Q: The target is an IraD/Gp25-like domain-containing protein from Spirochaetota: MRDIRVGENDLVFNYSDFASVEGKDLLVQSLVRRLMTVKGSLFYAPEFGSRLYQFIQAGIDSLVLDSVKAEIIETVESFNSVVPETVKCSVSYQVPDIITAEVSFYFYGLDDLVRLGIVIGREVSAEVL

The starting antibody Fv, numbered sequentially along each chain, is: VH: QVQLQESGPGLVAPSQSLSITCTVSGFSLTDNAINWVRQPPGKGLEWLGMIDVFGDTSYNSALKSRLSISKDNSKSQVFLKMNSLHTDDTARYYCAREGRGQFYYWGQGTTLTVSS VL: DIVLTQSPASLSASVGETVTITCRASGNARNVLAWYQQKQGKSPQLLVYYSNQLADGVPSRFSGSGSGTQYSLKINSLQPDDFGSYYCQHLSRDAFTFGGGTKLEIK

Predicted structure:
């Protein structure tokens, strides 16, 4: 559901119209899908997605954790409804080849802190915490 | 109702250490970040550091070597420690809850005087 | 690190006047900029967040504006209760930064 505001303002959603429970769920679903989608795999939206797939089954390495953290933050902040600079991320190995992350941030027009869990194992999965 | 209350020693000698406790109620430290801010008499606000929902800390780069922030989620307490005090550390010290990336709720502050 | 420069450092104005306080950021603050009011002897209170959003309970005679590196707080029709100090503040992911403050005195 979208506000009737159009033109150059379509690059900036009317976030008060997305402040409803239904609007929040749609924003969260879109962001979860962005994290899980291979960047470049959508010909009509080549910038949509993330590079998290590159870390599937990565061995234990502190540089890998730093790279995963940076990719999560970049992906989340690229979403227009996310307030930039509010994104915080914690990343760790659960086992030698499974990476887990928690990320928190705010959407414009919403008071609640959003928290997501991300698991990078045989595939990339994300869910609301 | 959301409340934050700072408690500290009031008066401390130079070269000693400061420990201030922020006790919170009406919210959980697992869901909310806490920030520390100080204000010298007649001067502006200075951010000191924070502890986030994950327990990660960050500090004002000019003071980083002397600061330590920790928390106890079960006691609803956040702790600020500052070592090697100078008279320039005389200030009112606040804790504040971060909401939407800014400080919506503040404690009343506690005054620290660093003097012989 | 982003440095915030407020101007003016102090300002005297009469009740009923309109005043503007500015905050210049050394880099793009990405509209993640807040304004606080601090009355003598009190804790700071949030007035504006995200550059132009009024905090709950703040009178509409306060307004924030700006983007990029230039931000302003405007107070229309000053009231006796408005004098005190005003601070801008920015969040960079790892750190908060305050401006130097503006002291508003009523003539």
């Amino acid at each position: 559901m979208r506000d009737i505001r159009v033109g150059e303002n379509d690059l900036v959603f009317n976030y008060s119209d997305f402040a409803s429970v239904e609007g929040k769920d749609l924003l969260v679903q879109s962001l979860v899908r962005r994290l899980m989608t291979v960047k470049g795999s959508l010909f009509y939206a080549p910038e949509f997605g993330s590079r998290l797939y590159q870390f599937i089954q990565a061995g234990i390495d502190s540089l890998v954790l730093d790279s995963v953290k940076a990719e999560i933050i970049e992906t989340v902040e690229s979403f227009n409804s996310v307030v930039p600079e509010t994104v915080k991320c914690s990343v760790s190995y659960q086992v030698p080849d499974i990476i887990t992350a928690e990320v928190s941030f705010y959407f414009y027009g919403l008071d609640d802190l959003v928290r997501l869990g991300i698991v990078i194992g045989r595939e990339v999965s994300a869910e609301v915490l | 109702q959301v409340q934050l209350q700072e408690s500290g020693p009031g008066l401390v000698a130079p070269s000693q250490s400061l420990s201030i406790t922020c006790t919170v109620s009406g919210f959980s430290l697992t869901d909310n970040a806490i920030n520390w801010v100080r204000q010298p008499p007649g001067k502006g606000l200075e951010w000191l550091g924070m502890i986030d929902v994950f327990g990660d800390t960050s500090y004002n780069s000019a003071l980083k070597s002397r600061l330590s922030i920790s928390k106890d989620n079960s006691k609803s307490q956040v702790f600020l420690k500052m070592n090697s005090l100078h008279t320039d550390d005389t200030a009112r010290y606040y804790c504040a809850r971060e909401g939407r990336g800014q400080f919506y709720y503040w404690g009343q502050g506690t005054t620290l005087t660093v003097s012989s | 690190d982003i440095v915030l420069t407020q101007s003016p450092a102090s300002l005297s104005a009469s009740v009923g006047e309109t005043v503007t306080i500015t905050c210049r950021a050394s880099g793009n603050a990405r509209n993640v900029l807040a304004w606080y009011q601090q009355k003598q002897g009190k804790s700071p209170q949030l007035l504006v967040y995200y550059s132009n959003q009024l905090a709950d309970g703040v009178p509409s005679r306060f307004s924030g504006s700006g983007s990029g590196t230039q931000y302003s707080l405007k107070i229309n029709s000053l009231q006796p209760d408005d004098f005190g100090s005003y601070y801008c503040q920015h969040l960079s992911r790892d750190a908060f930064t305050f401006g130097g403050g503006t002291k508003l005195e009523i003539k």

A: All structures and binding effects here are computed rather than measured.

Q: True or false: heavy-chain G99F with R100V would boost predicted affinity.

A: False; it drops sharply, and no reliable complex emerges. In the parent, these CDR-H3 residues both touch target Y106, and R100 forms a salt bridge with target D111. Valine cannot make that bridge, and phenylalanine may crowd the loop.

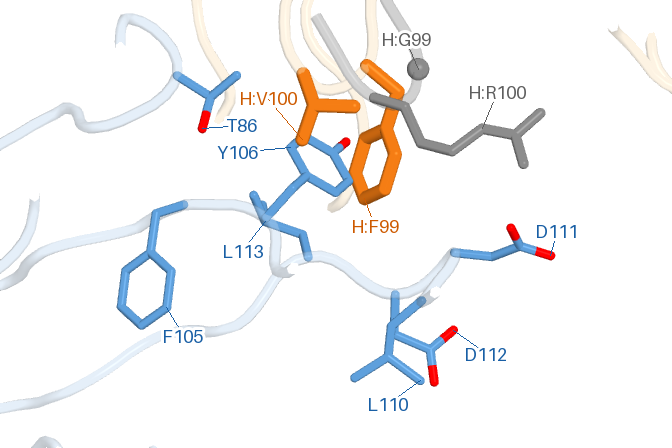
Heavy-chain G99F and R100V overlaid on the parent's pose near target Y106 and D111, with old side chains gray, new ones orange and target residues blue. These views use one predicted model apiece and draw its polar contacts as dashes; a bond that most other predictions lack is treated as absent in the text.

Q: How would you categorise heavy-chain M50A with R100Y?

A: Roughly affinity-neutral in the prediction, so the parent stays. Alanine gives up the methionine's contact with target K88. Tyrosine loses the salt bridge but lies against target G109, L110 and D111, with a backbone hydrogen bond to D111, which may compensate.

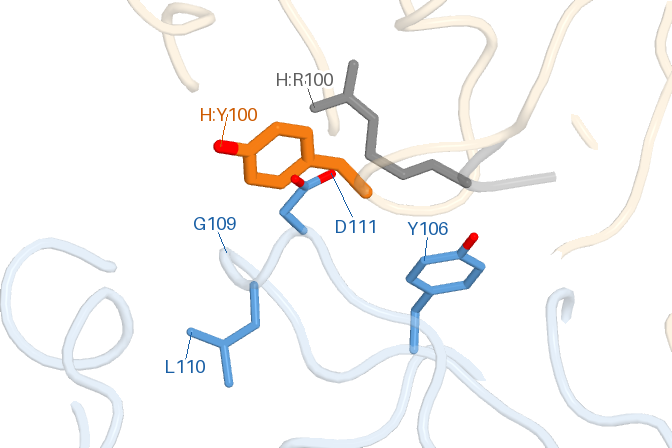
Heavy-chain R100Y beside target Y106, G109, L110 and D111.

Q: Is complex formation favoured or disfavoured by heavy-chain G101A with light-chain S92I?

A: Disfavoured, the prediction says. These positions only graze the target, at T86 and E85 respectively, before and after. The cost may be indirect, since light-chain R30 loses its salt bridge to target E77 and light-chain R93 leaves target I73.

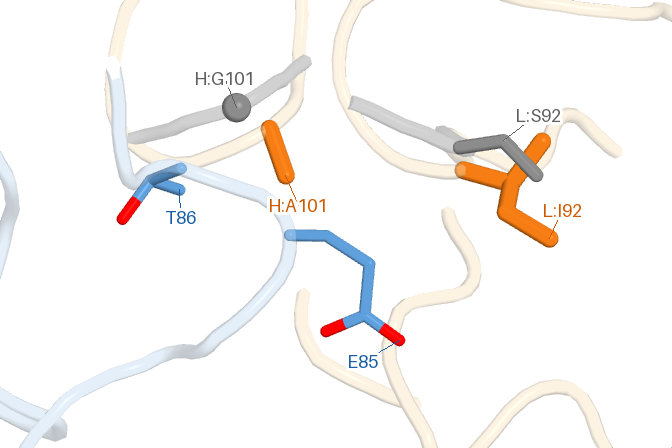
Heavy-chain G101A and light-chain S92I near target E85 and T86.

Q: Might the heavy-chain D31E, M50F and E98R mutant bind more poorly?

A: Yes, far poorer binding is expected, with no dependable pose. The parent's D31 brushes target R115, while M50 and E98 adjoin target K88. Arginine could repel that lysine and phenylalanine could crowd it, but their effects cannot be separated.

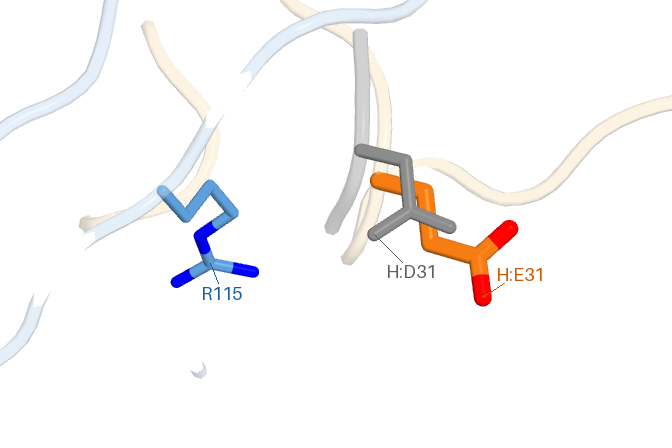
Heavy-chain D31E overlaid on the parent's pose near target R115.

Q: Assess whether light-chain R30H with R93L damages binding.

A: It does; predicted binding suffers badly and the pose becomes uncertain. Both arginines, in CDR-L1 and CDR-L3, pair with target E77 and E85. Replacing them together removes their positive charge from this acidic patch, a likely cause.

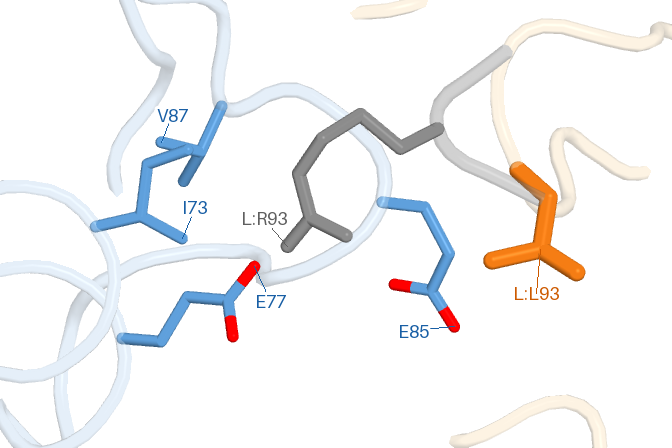
Light-chain R93L with target I73, E77, E85 and V87.

Q: True or false: heavy-chain G99A with R100E would raise affinity.

A: False; predicted affinity falls steeply, with no convincing complex. Glutamate puts a negative charge where arginine paired with target D111. Losing the flexible glycine beside target Y106 may also matter.

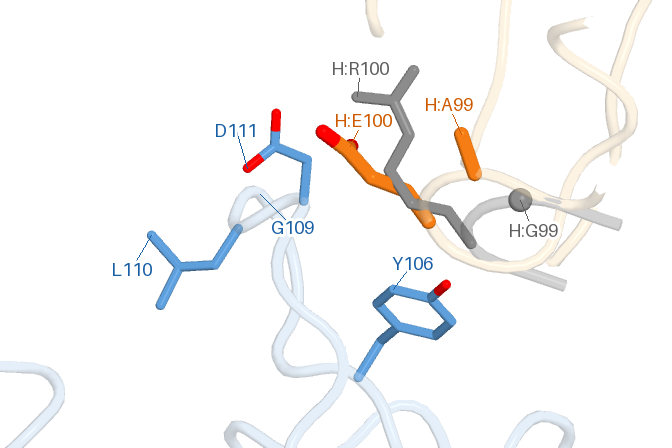
Heavy-chain G99A and R100E near target Y106, L110 and D111.

Q: Which category fits heavy-chain F54A with light-chain L91S?

A: Strongly affinity-reducing, by prediction, and the pose is unresolved. The CDR-H2 phenylalanine covers target strand residues K88, S90 and E102 to S104, while the leucine rests on target E85 and T86. Small replacements probably leave these surfaces uncovered.

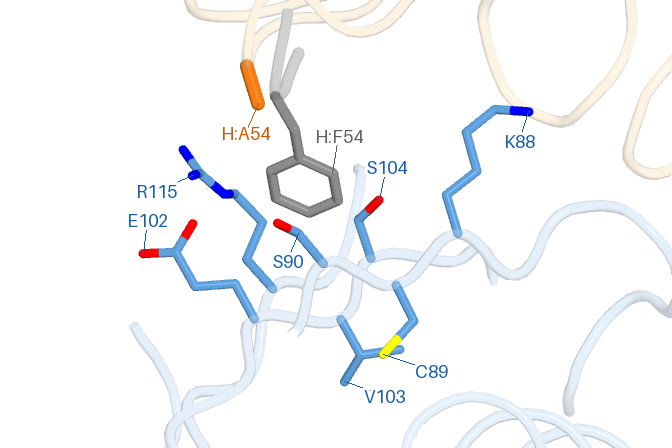
Heavy-chain F54A overlaid on the parent's pose near target K88, S90 and E102 to S104.

Q: Does heavy-chain F54W with light-chain L91Y and R93D favour the complex?

A: It is heavily disfavoured in the model, which finds no trustworthy arrangement. Larger rings may not fit where phenylalanine and leucine sat, and aspartate would face the acidic target E77 and E85 that arginine attracted.

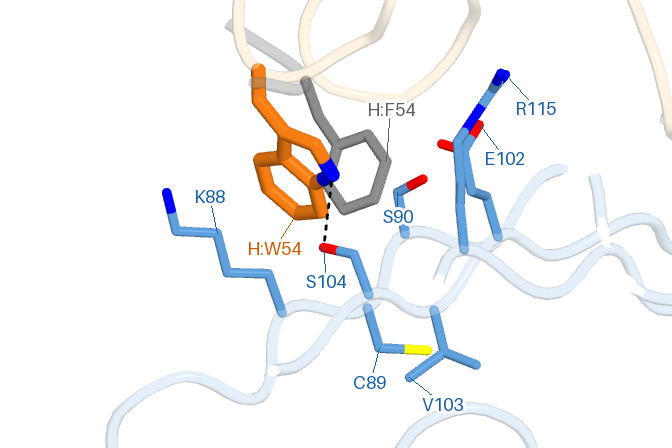
Heavy-chain F54W with target K88, S90 and E102 to S104.

Q: Might light-chain R30Y with V32N weaken binding?

A: Yes, much weaker binding is expected, without a settled pose. Both original residues sit against target P84 and E85. Tyrosine cannot keep the arginine's salt bridges to target E77 and E85, and polar asparagine may suit the proline less than valine does.

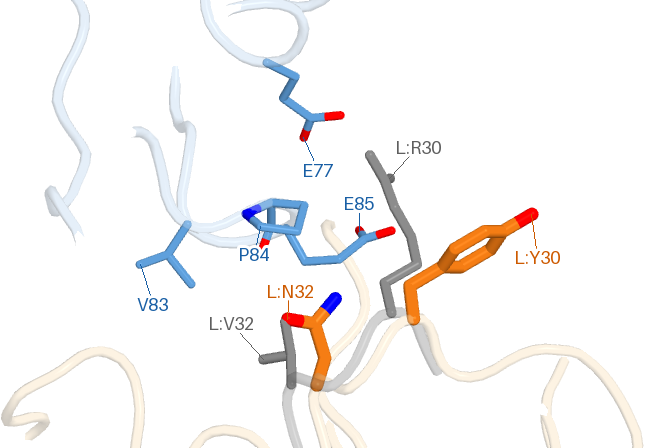
Light-chain R30Y and V32N overlaid on the parent's pose near target E77, P84 and E85.

Q: Assess whether heavy-chain A33D with light-chain R93Y harms binding.

A: It doesn't; predicted binding improves, and this becomes the parent. In CDR-H1, aspartate forms a salt bridge with target K88 where alanine made no lasting contact. Tyrosine gives up the arginine's salt bridges but nestles against target I73, E77, E85 and V87, hydrogen-bonding to E77. Either substitution could drive the gain.

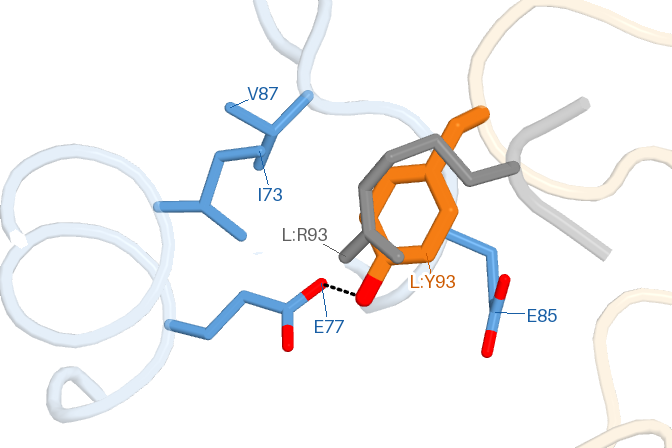
Light-chain R93Y with target I73, E77, E85 and V87.

Q: True or false: light-chain S92E with Y93A would boost affinity.

A: False; computed affinity goes far down. Alanine keeps a backbone hydrogen bond to target E85 but loses the ring's contacts with target I73, E77 and V87. Glutamate drops the serine's hydrogen bond to E85 and may repel it.

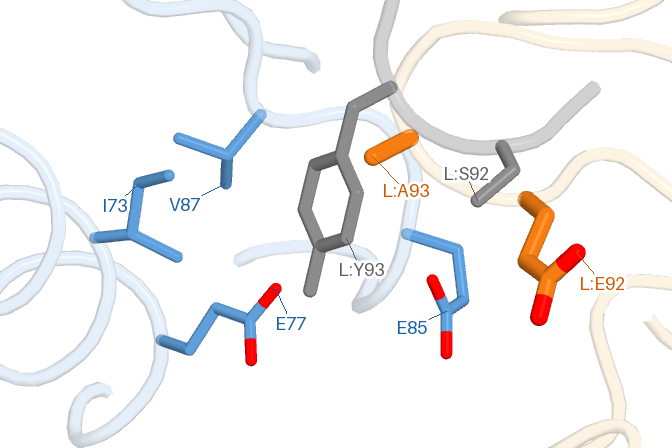
Light-chain S92E and Y93A near target I73, E77, E85 and V87.

Q: Categorise heavy-chain D56S with light-chain S92H.

A: Affinity-enhancing in the prediction, giving a new parent. Serine keeps the aspartate's hydrogen bond to target S90 while removing a negative charge near target E102, plausibly easing repulsion. Histidine preserves the hydrogen bond to target E85, which light-chain H90 now also contacts.

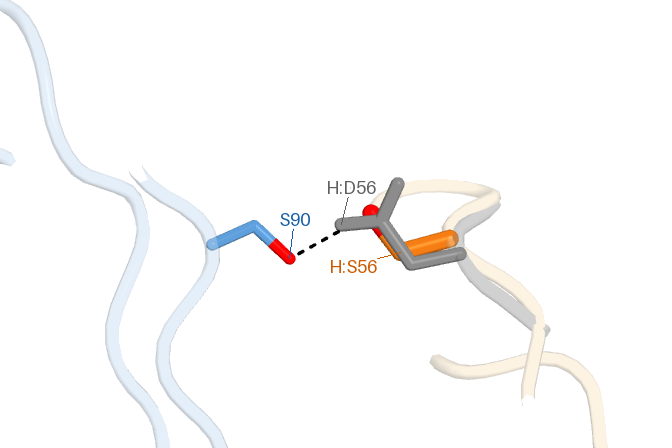
Heavy-chain D56S beside target S90.

Q: Is the complex favoured by heavy-chain S56P and Y104D with light-chain L91T?

A: Favoured, as modelled, and all three carry forward. Proline loses the bond to target S90, heavy-chain position 104 has no stable contact either way, and threonine trades target T86 for a glancing touch on E85. Those contacts don't explain the gain. Elsewhere, heavy-chain E98 gains a hydrogen bond to target Y106 and light-chain D94 reaches target K88, which may help.

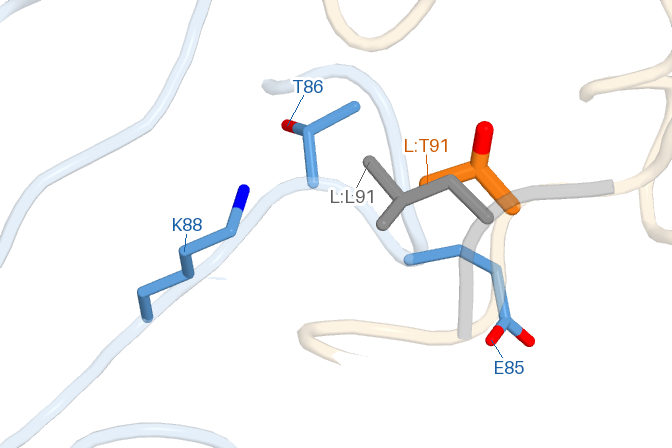
Light-chain L91T near target E85, T86 and K88.

Q: Might the light-chain Y50G, D94E and F96L mutant bind more poorly?

A: Yes, far poorer binding is predicted, with no credible pose. Glycine removes the CDR-L2 ring resting on target V83 and Y108, probably sacrificing hydrophobic contact. The other substitutions could disturb the surroundings of target K88.

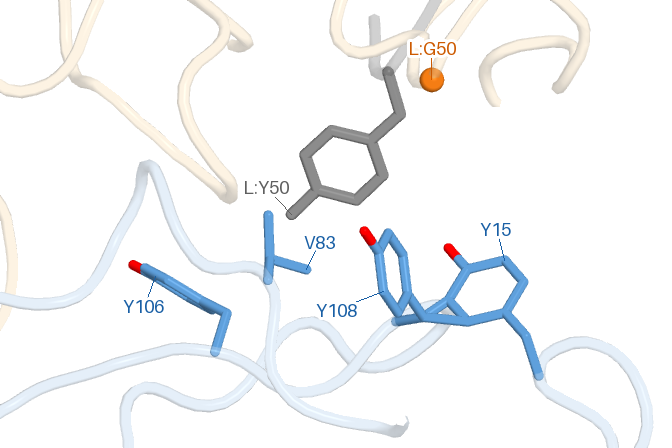
Light-chain Y50G near target V83, Y106 and Y108.

Q: Do heavy-chain F54H, R100W and G101D damage binding?

A: They do; modelled binding suffers severely and no firm pose remains. Histidine is more polar than the phenylalanine now contacting target E102, V103, R115 and L129. Tryptophan forfeits the bridge to target D111, and aspartate adds bulk and charge near target T86 and Y106. Any could contribute.

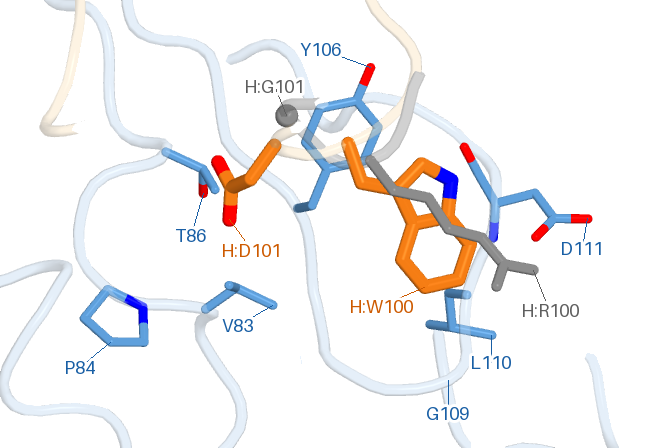
Heavy-chain R100W and G101D overlaid on the parent's pose near target T86, Y106 and D111.

Q: True or false: light-chain Y93T with D94K would raise affinity.

A: False; predicted affinity drops sharply. Threonine only skims target E85, losing the tyrosine's hydrogen bonds and broad contact. Lysine still touches target K88, but now sets like charges together.

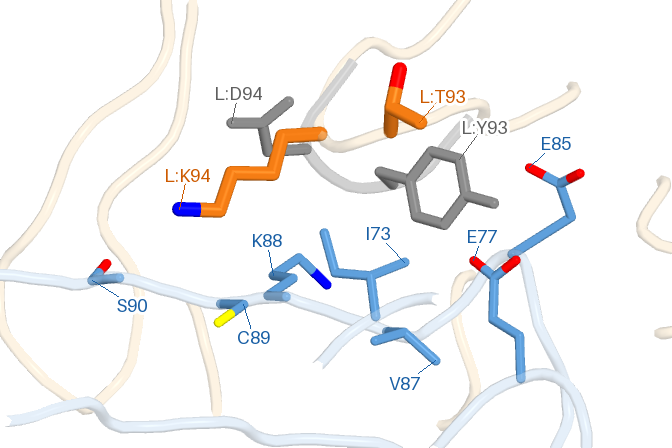
Light-chain Y93T and D94K near target I73, E77, E85 and K88.

Q: Which design comes out best overall?

A: The one carrying heavy-chain A33D, D56P and Y104D with light-chain L91T, S92H and R93Y. It is predicted to bind far better than the start, with a confidently modelled interface: VH: QVQLQESGPGLVAPSQSLSITCTVSGFSLTDNDINWVRQPPGKGLEWLGMIDVFGPTSYNSALKSRLSISKDNSKSQVFLKMNSLHTDDTARYYCAREGRGQFDYWGQGTTLTVSS VL: DIVLTQSPASLSASVGETVTITCRASGNARNVLAWYQQKQGKSPQLLVYYSNQLADGVPSRFSGSGSGTQYSLKINSLQPDDFGSYYCQHTHYDAFTFGGGTKLEIK

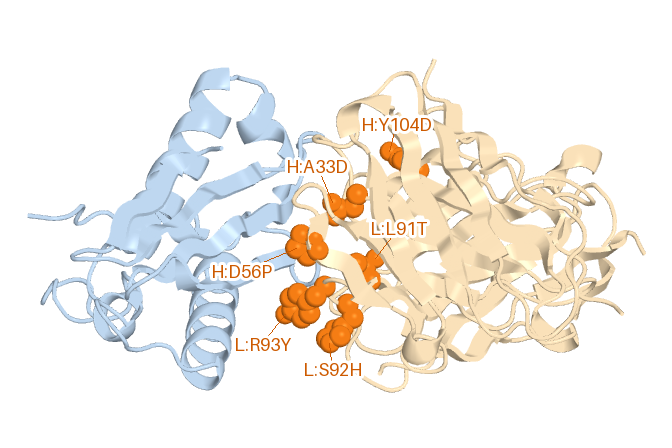
The final complex, with the target pale blue, the binder pale orange and side chains differing from the start as orange spheres.

Q: What does this target want from a binder?

A: The predictions favour complementary charges: heavy-chain D33 and E98 at target K88, heavy-chain D31 at target R115, and light-chain R30 at target E77 and E85. Heavy-chain R100 pairs with target D111, though tyrosine appears tolerated there.

They also favour aromatic rings: heavy-chain F54 on the target's strands, light-chain Y50 on target V83 and Y108, and light-chain Y93 against target I73, E77 and V87. Light-chain 92 suits a hydrogen-bonding partner for target E85, and heavy-chain 56 an uncharged residue.

They discourage shrinking those rings, replacing heavy-chain G99 or G101, and placing positive charge near target K88 or negative charge near target E77, E85 or D111. Every mutant combines substitutions, so these individual preferences remain inferences.